Edits to a nanobody directed at a DUF2148 domain-containing protein

The target was a DUF2148 domain-containing protein from Bacillota, with the sequence: MLRYVEDMEAELALATAEKMVAAIKTAPKASGQDKVVAAIASGSDKDRIVRKMRKLGEEYEEEFITRDAGCLEKCKCVVLVGVRDVPHGLDHCGMCGFENCAELRKAGGNCALTTTDLGIAIGSAVSIAADSRVDNRVMYSVGKAVSQMDIFPSDVRVCYGIPLSISAKSIFFDRGPGAVLISGKDE

The starting nanobody, numbered sequentially along its chain, was: QVQLAETGGGLVQPGGARTLSCAASESLDSFTDMGWYRQAPGKPRELVAEISDDELGMYGDSLKGRFTISRDNAANTVNLQMNNLAPEDTALYYCNAEVEVEDGDIDYWGQGTQVTVSS

Structure prediction before any mutation:
């Protein structure tokens, strides 16, 4: 049996994404309380995220979101990661800049500890992708779209996406002078 | 011709709830996406919520959690549950249905139903 790499790229990216989700799960969390959520999107679910991102890029008039949507469209899958909006409730913490968690919630802010947990989990996940030689980027723009979709519970407001690509030339930095200004709809 | 009929609009108190319903003249399976847009006086029309044919919902900025979109294939309706309504939610709410074609999307629109949240 012969299997060519072009026929294996999606399977290899997905296998890496599954290990990345394991790394998200095992990453340390403050007080041992796991408020980080993760998922993998591919196929039509990935395409719906791309579509949402393009709508956001038009609505916000932000070209970088549209550029990132084009990158995601070319990827095999994406690791999605977010954190639930549940402050840790430590007395005299103040790391978020509010006096206590009640004032934080009243202001609609984000807990510094849970957002740090998210960052640690992301770092753990991308280290797996690096070990696997699978190209990726941590994208706020993917997370912004996902935060407005029924992918995670409604108390997950801070999200990121980590698109995965297997190619000889990085799709994330494949640009020359002026090419950075090319929107996804002009390709 | 596709026809979309909105119901459920009206006057509501701040903090109240309301469910909008959109009945389609064709099977919901005829559309790629269906959903709700709204337009307040002097503002552009904005996405409120949209649901795909495989029932994945997506929402306008800051509406997820307060608003929930669902589809009822048996009733041939798409429903928008709106909770904790505020005066800022006062608008004309339009049902929308989209069909994906080679060169983009074809959109169908209802006539709209007014939701007014008293100040």
């Amino acid at each position: 049996m012969l299997r060519y790499v072009e026929d294996m790229e999606a399977e290899l990216a997905l296998a890496t994404a599954e290990k990345m989700v394991a790394a998200i799960k095992t990453a340390p969390k403050a007080s041992g309380q796991d408020k980080v959520v993760a998922a993998i999107a591919s196929g039509s679910d990935k395409d719906r995220i791309v579509r949402k991102m393009r709508k956001l890029g038009e609505e916000y008039e932000e070209e970088f979101i549209t550029r990132d949507a084009g990158c995601l469209e070319k990827c095999k899958c994406v690791v999605l990661v977010g954190v639930r909006d549940v402050p840790h409730g430590l007395d005299h913490c103040g790391m978020c800049g509010f006096e206590n968690c009640a004032e934080l919630r009243k202001a609609g802010g984000n807990c510094a500890l849970t957002t740090t947990d998210l960052g640690i989990a992301i770092g753990s996940a991308v280290s797996i992708a690096a070990d696997s030689r699978v190209d990726n980027r941590v994208m706020y723009s993917v997370g912004k779209a996902v935060s407005q979709m029924d992918i995670f519970p409604s108390d997950v407001r801070v999200c990121y996406g980590i698109p995965l690509s297997i190619s000889a030339k990085s799709i994330f930095f494949d640009r020359g002078p002026g090419a950075v200004l090319i929107s996804g709809k002009d390709e | 011709q596709v026809q979309l009929a909105e119901t459920g609009g009206g006057l509501v108190q701040p903090g109240g709830a309301r469910t909008l319903s959109c009945a389609a003249s064709e099977s919901l399976d005829s559309f790629t996406d269906m959903g709700w847009y709204r337009q307040a006086p002097g503002k552009p029309r904005e996405l409120v919520a949209e649901i795909s044919d495989d029932e994945l919902g997506m929402y306008g900025d800051s509406l997820k959690g307060r608003f929930t979109i669902s589809r009822d294939n048996a009733a041939n309706t798409v429903n928008l549950q709106m909770n904790n309504l505020a005066p800022e939610d006062t608008a004309l709410y339009y049902c929308n249905a989209e069909v994906e074609v080679e060169d983009g999307d074809i959109d169908y629109w209802g006539q709209g139903t007014q939701v007014t949240v008293s100040s």

All structures and binding outcomes described here were predicted from modeled complexes, and none was measured.

Glutamate in place of the binder's Asp54, tyrosine in place of Gly57 and lysine in place of Glu98 had the predicted effect of much weaker binding. This mutant could not be placed reliably on the target and was discarded. Originally, Asp54 in CDR2 and Glu98 in CDR3 formed salt bridges with target Arg48 and Arg51, respectively, while Gly57 shared a backbone hydrogen bond with target Asp150. Lysine may have turned attraction to Arg51 into repulsion.

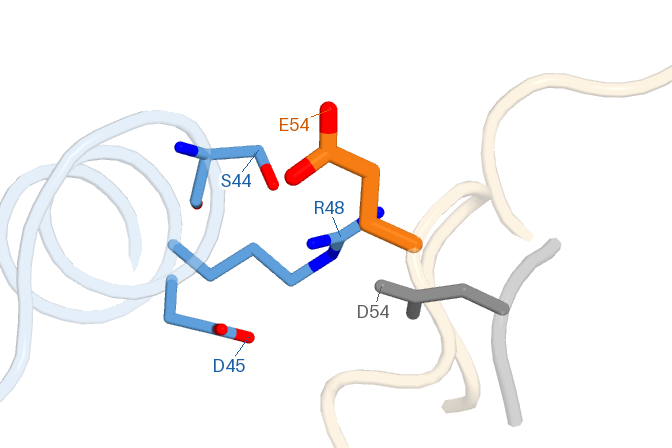
Glutamate in place of Asp54, overlaid on the earlier pose near target Ser44, Asp45 and Arg48, with the old side chain gray, the new orange and target residues blue. Only one of the repeated predictions is pictured each time, with dashes for its possible hydrogen bonds; the text counts only contacts that most of the models share.

For the binder carrying asparagine in place of Thr32, aspartate in place of Ser52 and phenylalanine in place of Leu56, predicted association was favored over the starting design. Position 52 exchanged a hydrogen bond to target Arg48 for a salt bridge. Phe56 kept leucine's packing against target Arg48, Met149 and Asp150 and also reached Ile151, whereas position 32 made no lasting contact in either form. Both charge pairing and the broader ring plausibly helped, although binder Asp53 lost its bridge to Arg48. This became the best design so far.

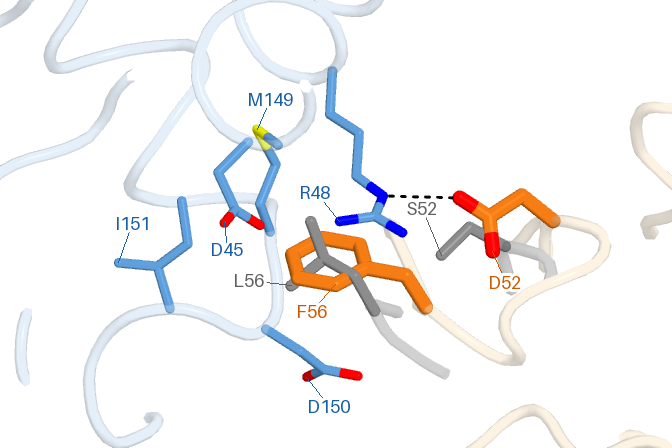
Phenylalanine in place of Leu56 and aspartate in place of Ser52, near target Arg48, Met149, Asp150 and Ile151.

With tyrosine in place of Gly57 and asparagine in place of Tyr59, the binder was expected to bind far less readily. Both original residues had bonded to the target through their backbones, Gly57 to Asp150 and Tyr59 to Lys52 and Gln148. The new side chains may have disturbed this pairing, but no dependable complex emerged to show how.

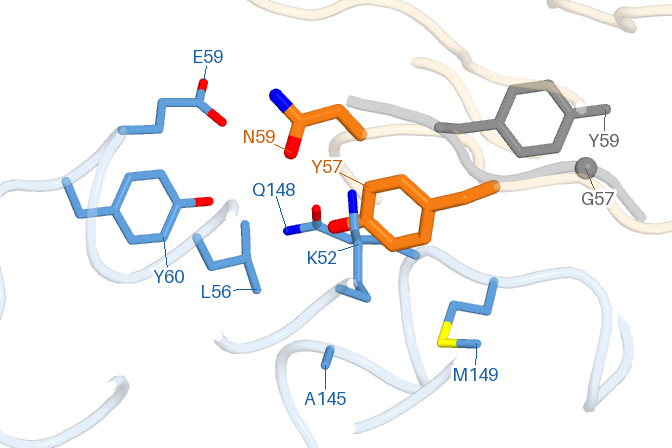
Asparagine in place of Tyr59 and tyrosine in place of Gly57, overlaid on the earlier pose near target Lys52, Gln148 and Met149.

Methionine in place of Tyr59 and aspartate in place of Glu98 were predicted to weaken binding greatly. The mutant's position on the target was uncertain. Glu98 had bridged target Arg51 and Lys55, which a shorter acid might struggle to reach, although loss of the ring at 59 could equally have been responsible.

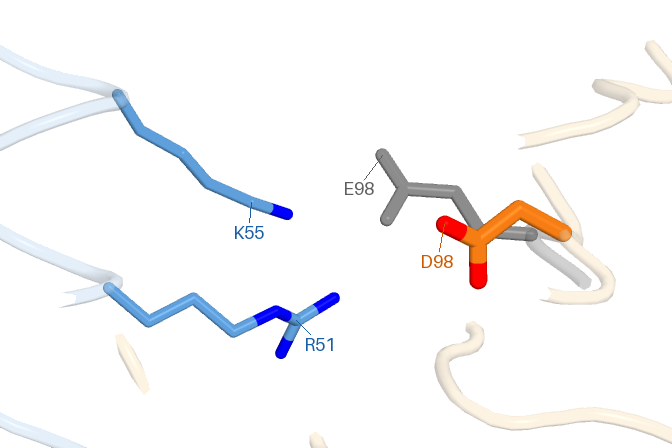
Aspartate in place of Glu98, overlaid on the earlier pose near target Arg51 and Lys55.

For the mutant with glutamate in place of Asp54 and aspartate in place of Glu55, computed association was on par with the best design so far, which was retained. Either acid at 54 paired with target Arg48, and neither at 55 made a persistent contact. Side-chain length apparently mattered little here when charge was conserved.

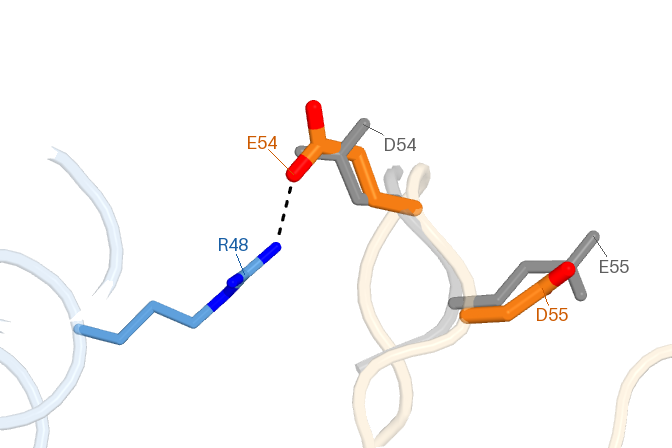
Glutamate in place of Asp54 and aspartate in place of Glu55, near target Arg48.

Given proline in place of Asp54 and asparagine in place of Tyr59, the binder was predicted to engage the target much less readily. No convincing bound arrangement was found. Proline removed the charge that had paired with target Arg48 and may have constrained CDR2, but its effect could not be separated from that of losing tyrosine.

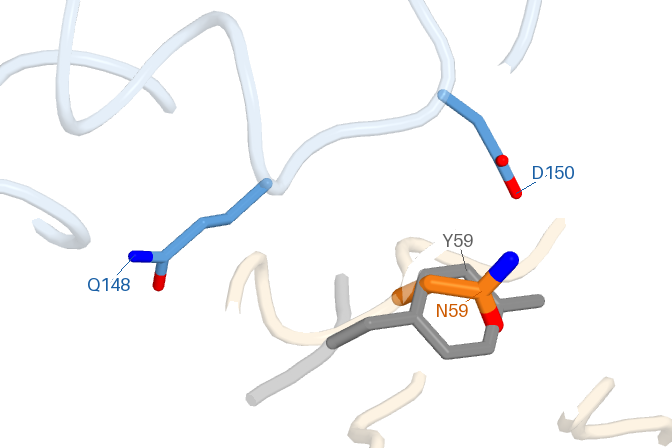
Asparagine in place of Tyr59, overlaid on the earlier pose near target Gln148 and Asp150.

Aspartate in place of Glu50, tyrosine in place of Phe56 and tyrosine in place of Gly57 were expected to give far weaker binding. Glu50 had formed salt bridges with target Arg51 and Lys55, while residues 56 and 57 lay against the target loop around Asp150. Shorter reach or crowding at that loop could have contributed, though the modeled complex was too uncertain to tell.

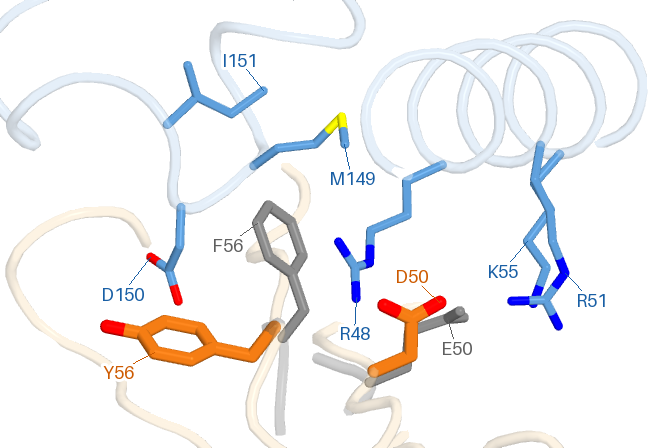
Tyrosine in place of Phe56 and aspartate in place of Glu50, overlaid on the earlier pose near target Arg51, Lys55 and Asp150.

For the binder carrying serine in place of Met58 and arginine in place of Glu100, modeled association was favored over the best design so far, and both edits were kept. Ser58 still lay against target Lys52 and Met149 but lacked methionine's contact with Arg48. Arg100 packed against target Arg51, which glutamate had only grazed. Arginines can stack despite their like charges, yet the contacts did not clearly explain the gain.

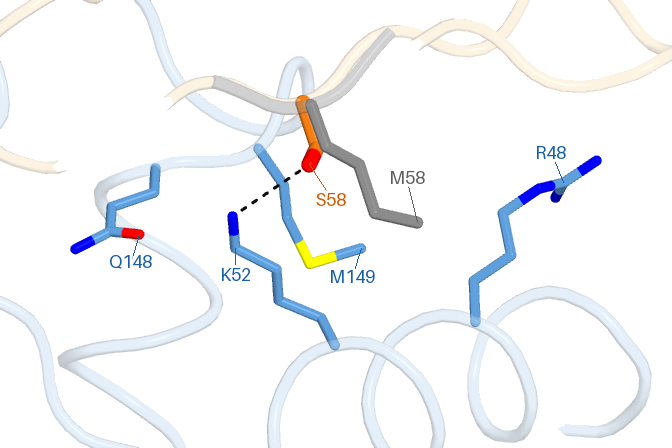
Serine in place of Met58, near target Arg48, Lys52 and Met149.

With tyrosine in place of Asp52 and threonine in place of Gly57, the binder was expected to associate far less readily. It had no well-defined placement. Tyrosine could not reproduce the salt bridge to target Arg48, and branched threonine may have strained the backbone that bonded to target Asp150.

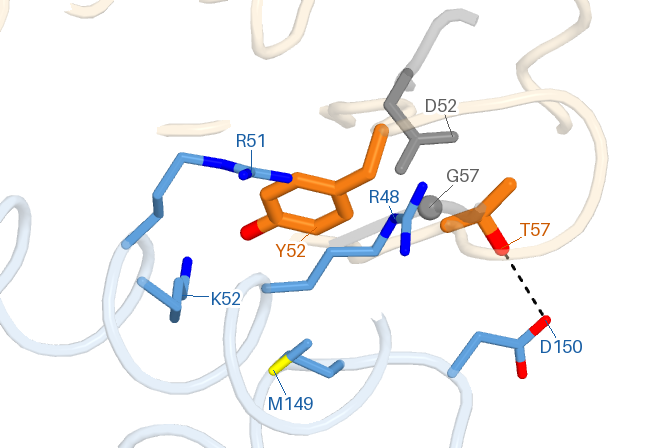
Tyrosine in place of Asp52 and threonine in place of Gly57, near target Arg48 and Asp150.

For alanine in place of Ser58 and glutamate in place of Arg100, the predicted result was weaker binding. Ala58 touched target Met149 but no longer Lys52, and Glu100 made no stable contact where arginine had met target Arg51. Either loss could have mattered, and restoring an opposite charge did not create a salt bridge.

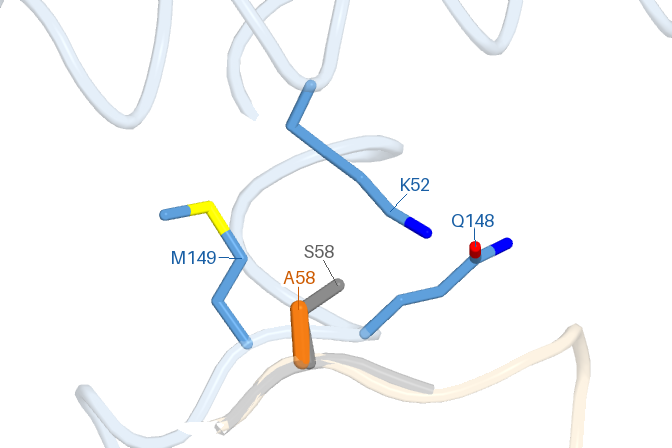
Alanine in place of Ser58, near target Lys52, Gln148 and Met149.

For the mutant with methionine in place of Phe56 and alanine in place of Ser58, predicted association was disfavored relative to the best design so far. Met56 retained contact with target Arg48, Asp150 and Ile151 but lost Met149, and binder Lys64 lost a hydrogen bond to the backbone of target Ser147. Ala58 packed much as serine had. A flexible chain may have filled the site less well than a ring, although the missing serine hydroxyl could also have counted.

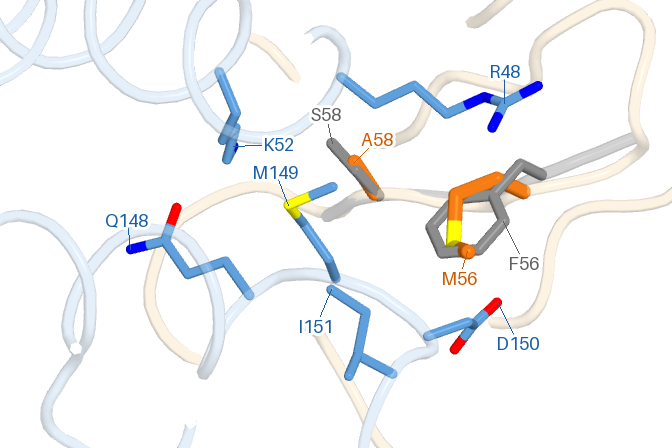
Methionine in place of Phe56 and alanine in place of Ser58, near target Arg48, Lys52, Met149 and Ile151.

Bearing alanine in place of Asp33 and phenylalanine in place of both Gly57 and Tyr59, the binder was computed to bind much less readily. The backbone hydrogen bonds at 57 and 59 survived, Phe57 added packing against target Asp150, and position 33 remained marginal. However, binder Ser58 lost its packing with target Lys52 and Met149, as did binder Arg100 with target Arg51, suggesting a cost beyond the edited sites.

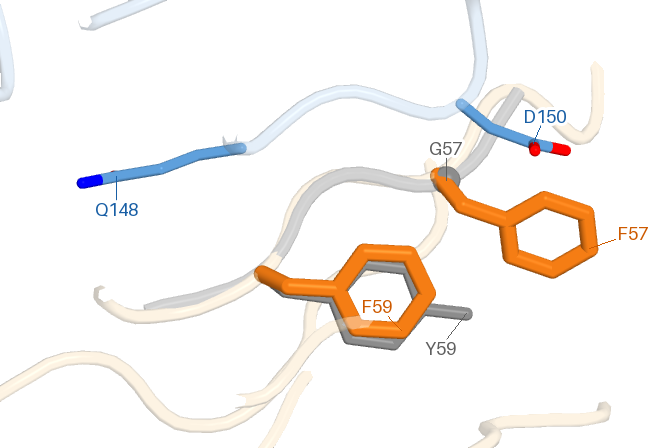
Phenylalanine in place of both Tyr59 and Gly57, near target Gln148 and Asp150.

The predicted effect of tryptophan in place of Asp33 and glutamine in place of Arg100 was stronger binding, making this the best design so far. In CDR1, Asp33 had only brushed target Lys55, whereas Trp33 rested against target Arg51, with which Gln100 had little contact. An indole ring suits an arginine neighbor, and removing a like charge may also have helped. Binder Glu50 switched its salt bridge from Lys55 to Arg51, while binder Ser58 lost its packing but was hydrogen-bonded to target Lys52.

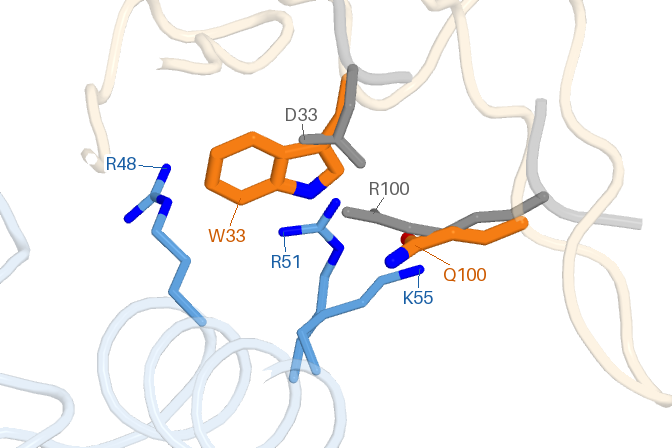
Tryptophan in place of Asp33 and glutamine in place of Arg100, near target Arg48, Arg51 and Lys55.

For the binder carrying tyrosine in place of Asp52, alanine in place of Gly57 and asparagine in place of Tyr59, modeled association was strongly disfavored. No trustworthy complex was obtained. The edits removed an acid facing target Arg48 and altered the segment paired with target Gln148 and Asp150, so several causes were possible.

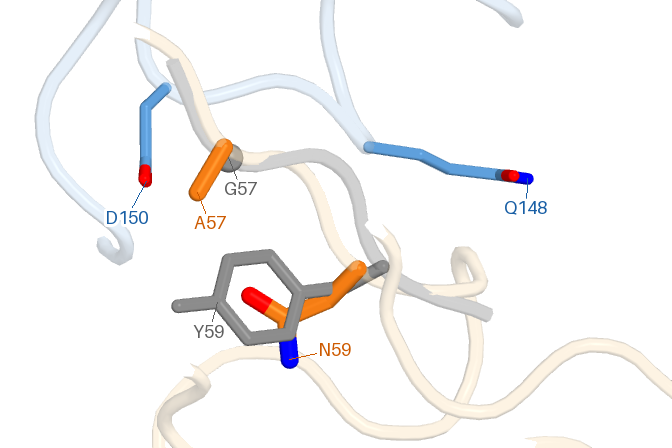
Asparagine in place of Tyr59 and alanine in place of Gly57, overlaid on the earlier pose near target Gln148 and Asp150.

With serine in place of Trp33 and glutamate in place of Phe56, the binder was predicted to bind far less readily. Its orientation was unresolved. The rings that had covered target Arg51 and the patch around target Met149 and Ile151 were gone, and glutamate may also have been repelled by target Asp150.

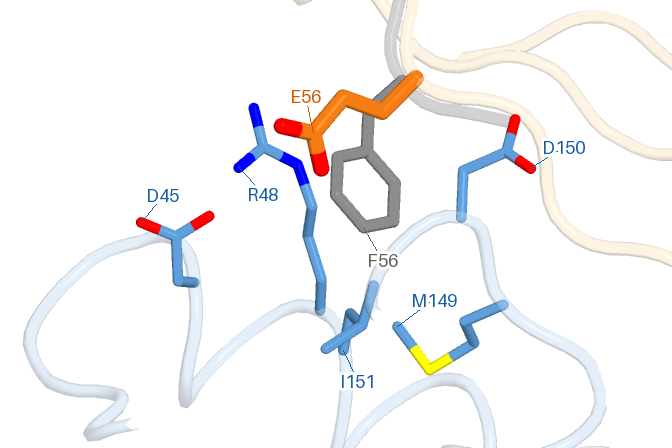
Glutamate in place of Phe56, overlaid on the earlier pose near target Arg48, Met149, Asp150 and Ile151.

Tyrosine in place of Ser58 and leucine in place of Tyr59 were expected to make binding much weaker. The mutant lacked a credible binding geometry. Ser58 had hydrogen-bonded to target Lys52 in a space perhaps too tight for tyrosine, and leucine may have supported the backbone pairing with target Gln148 poorly.

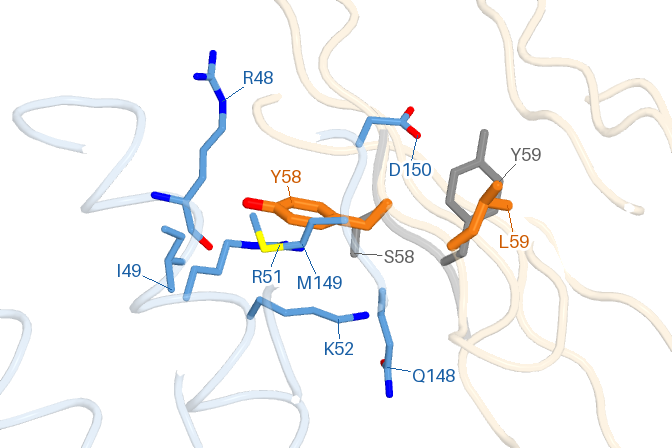
Tyrosine in place of Ser58 and leucine in place of Tyr59, overlaid on the earlier pose near target Lys52, Gln148 and Met149.

For the mutant with asparagine in place of Ser58 and phenylalanine in place of Tyr59, computed association was less favorable than for the best design so far. Asn58 lay against target Met149 without serine's hydrogen bond to target Lys52, while Phe59 preserved the backbone bonds to target Lys52 and Gln148. Loss of either hydroxyl might have explained the decline.

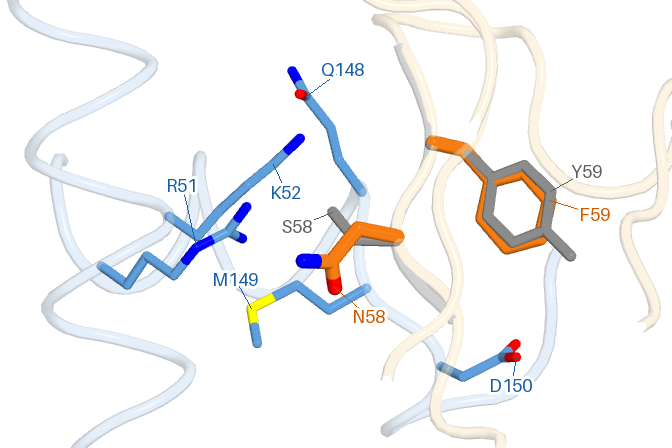
Phenylalanine in place of Tyr59 and asparagine in place of Ser58, near target Lys52, Gln148 and Met149.

Given aspartate in place of Glu50 and lysine in place of Gly57, the binder was expected to bind about as before, and the edits were not adopted. Asp50 still bridged target Arg51, and Lys57 kept the backbone bond to target Asp150. Binder Ser58 regained packing with target Lys52 and Met149, perhaps offsetting the contact that binder Phe56 lost with Asp150. Glycine thus appeared not to be essential at 57.

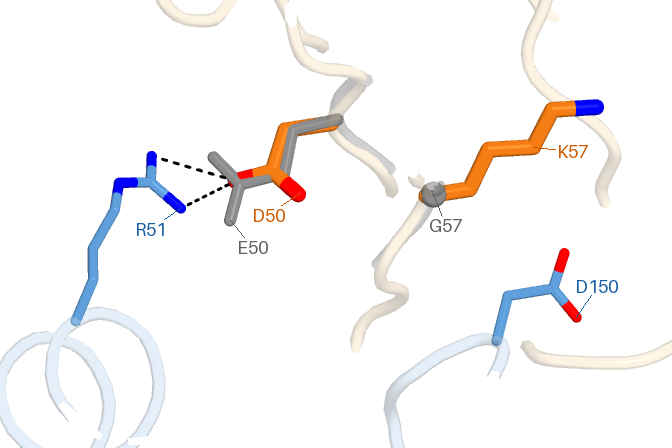
Lysine in place of Gly57 and aspartate in place of Glu50, near target Arg51 and Asp150.

The best design overall carried Asn32, Trp33, Asp52, Phe56, Ser58 and Gln100, had a confidently modeled interface and was predicted to bind far better than the starting nanobody. Its sequence was: QVQLAETGGGLVQPGGARTLSCAASESLDSFNWMGWYRQAPGKPRELVAEIDDDEFGSYGDSLKGRFTISRDNAANTVNLQMNNLAPEDTALYYCNAEVQVEDGDIDYWGQGTQVTVSS

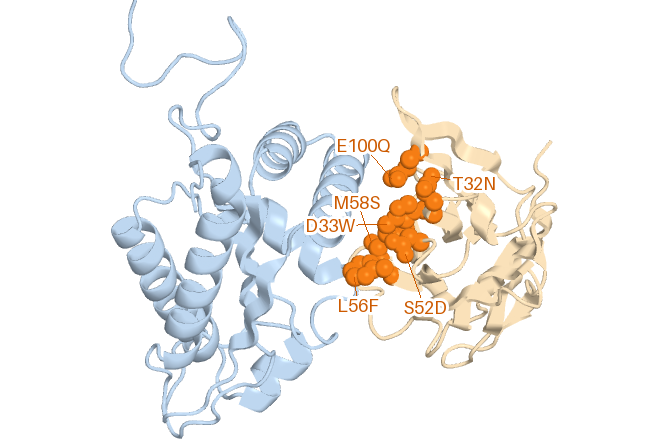
The final complex, with the target pale blue, the binder pale orange and side chains that differ from the start as orange spheres.

Taken together, the predictions favored a binder that met the target's basic helix with acids: Asp52 and Asp54 for target Arg48, and Glu50, Glu98 and Asp105 for the patch formed by target Arg51 and Lys55. They also favored aromatic packing, with Trp33 on Arg51 and Phe56 between Arg48 and the target loop from Met149 to Ile151, and a small polar residue at 58 beside target Lys52. The backbones of binder residues 57 and 59 paired with target Asp150 and Gln148. In the framework, the unedited Asp61 bridged target Lys144, and Lys64 bonded to the backbone of target Ser147, Met149 and Phe152.

The predictions argued against mutants that lost the acid at 52, replaced Phe56 or Glu98, or put a large ring at 58. Every mutant lacking Tyr59 fared worse, and only those with phenylalanine there kept a defined complex. Glycine was the safest choice at 57, although lysine was tolerated. Because the edits always came in combination, these preferences for individual positions remained inferences.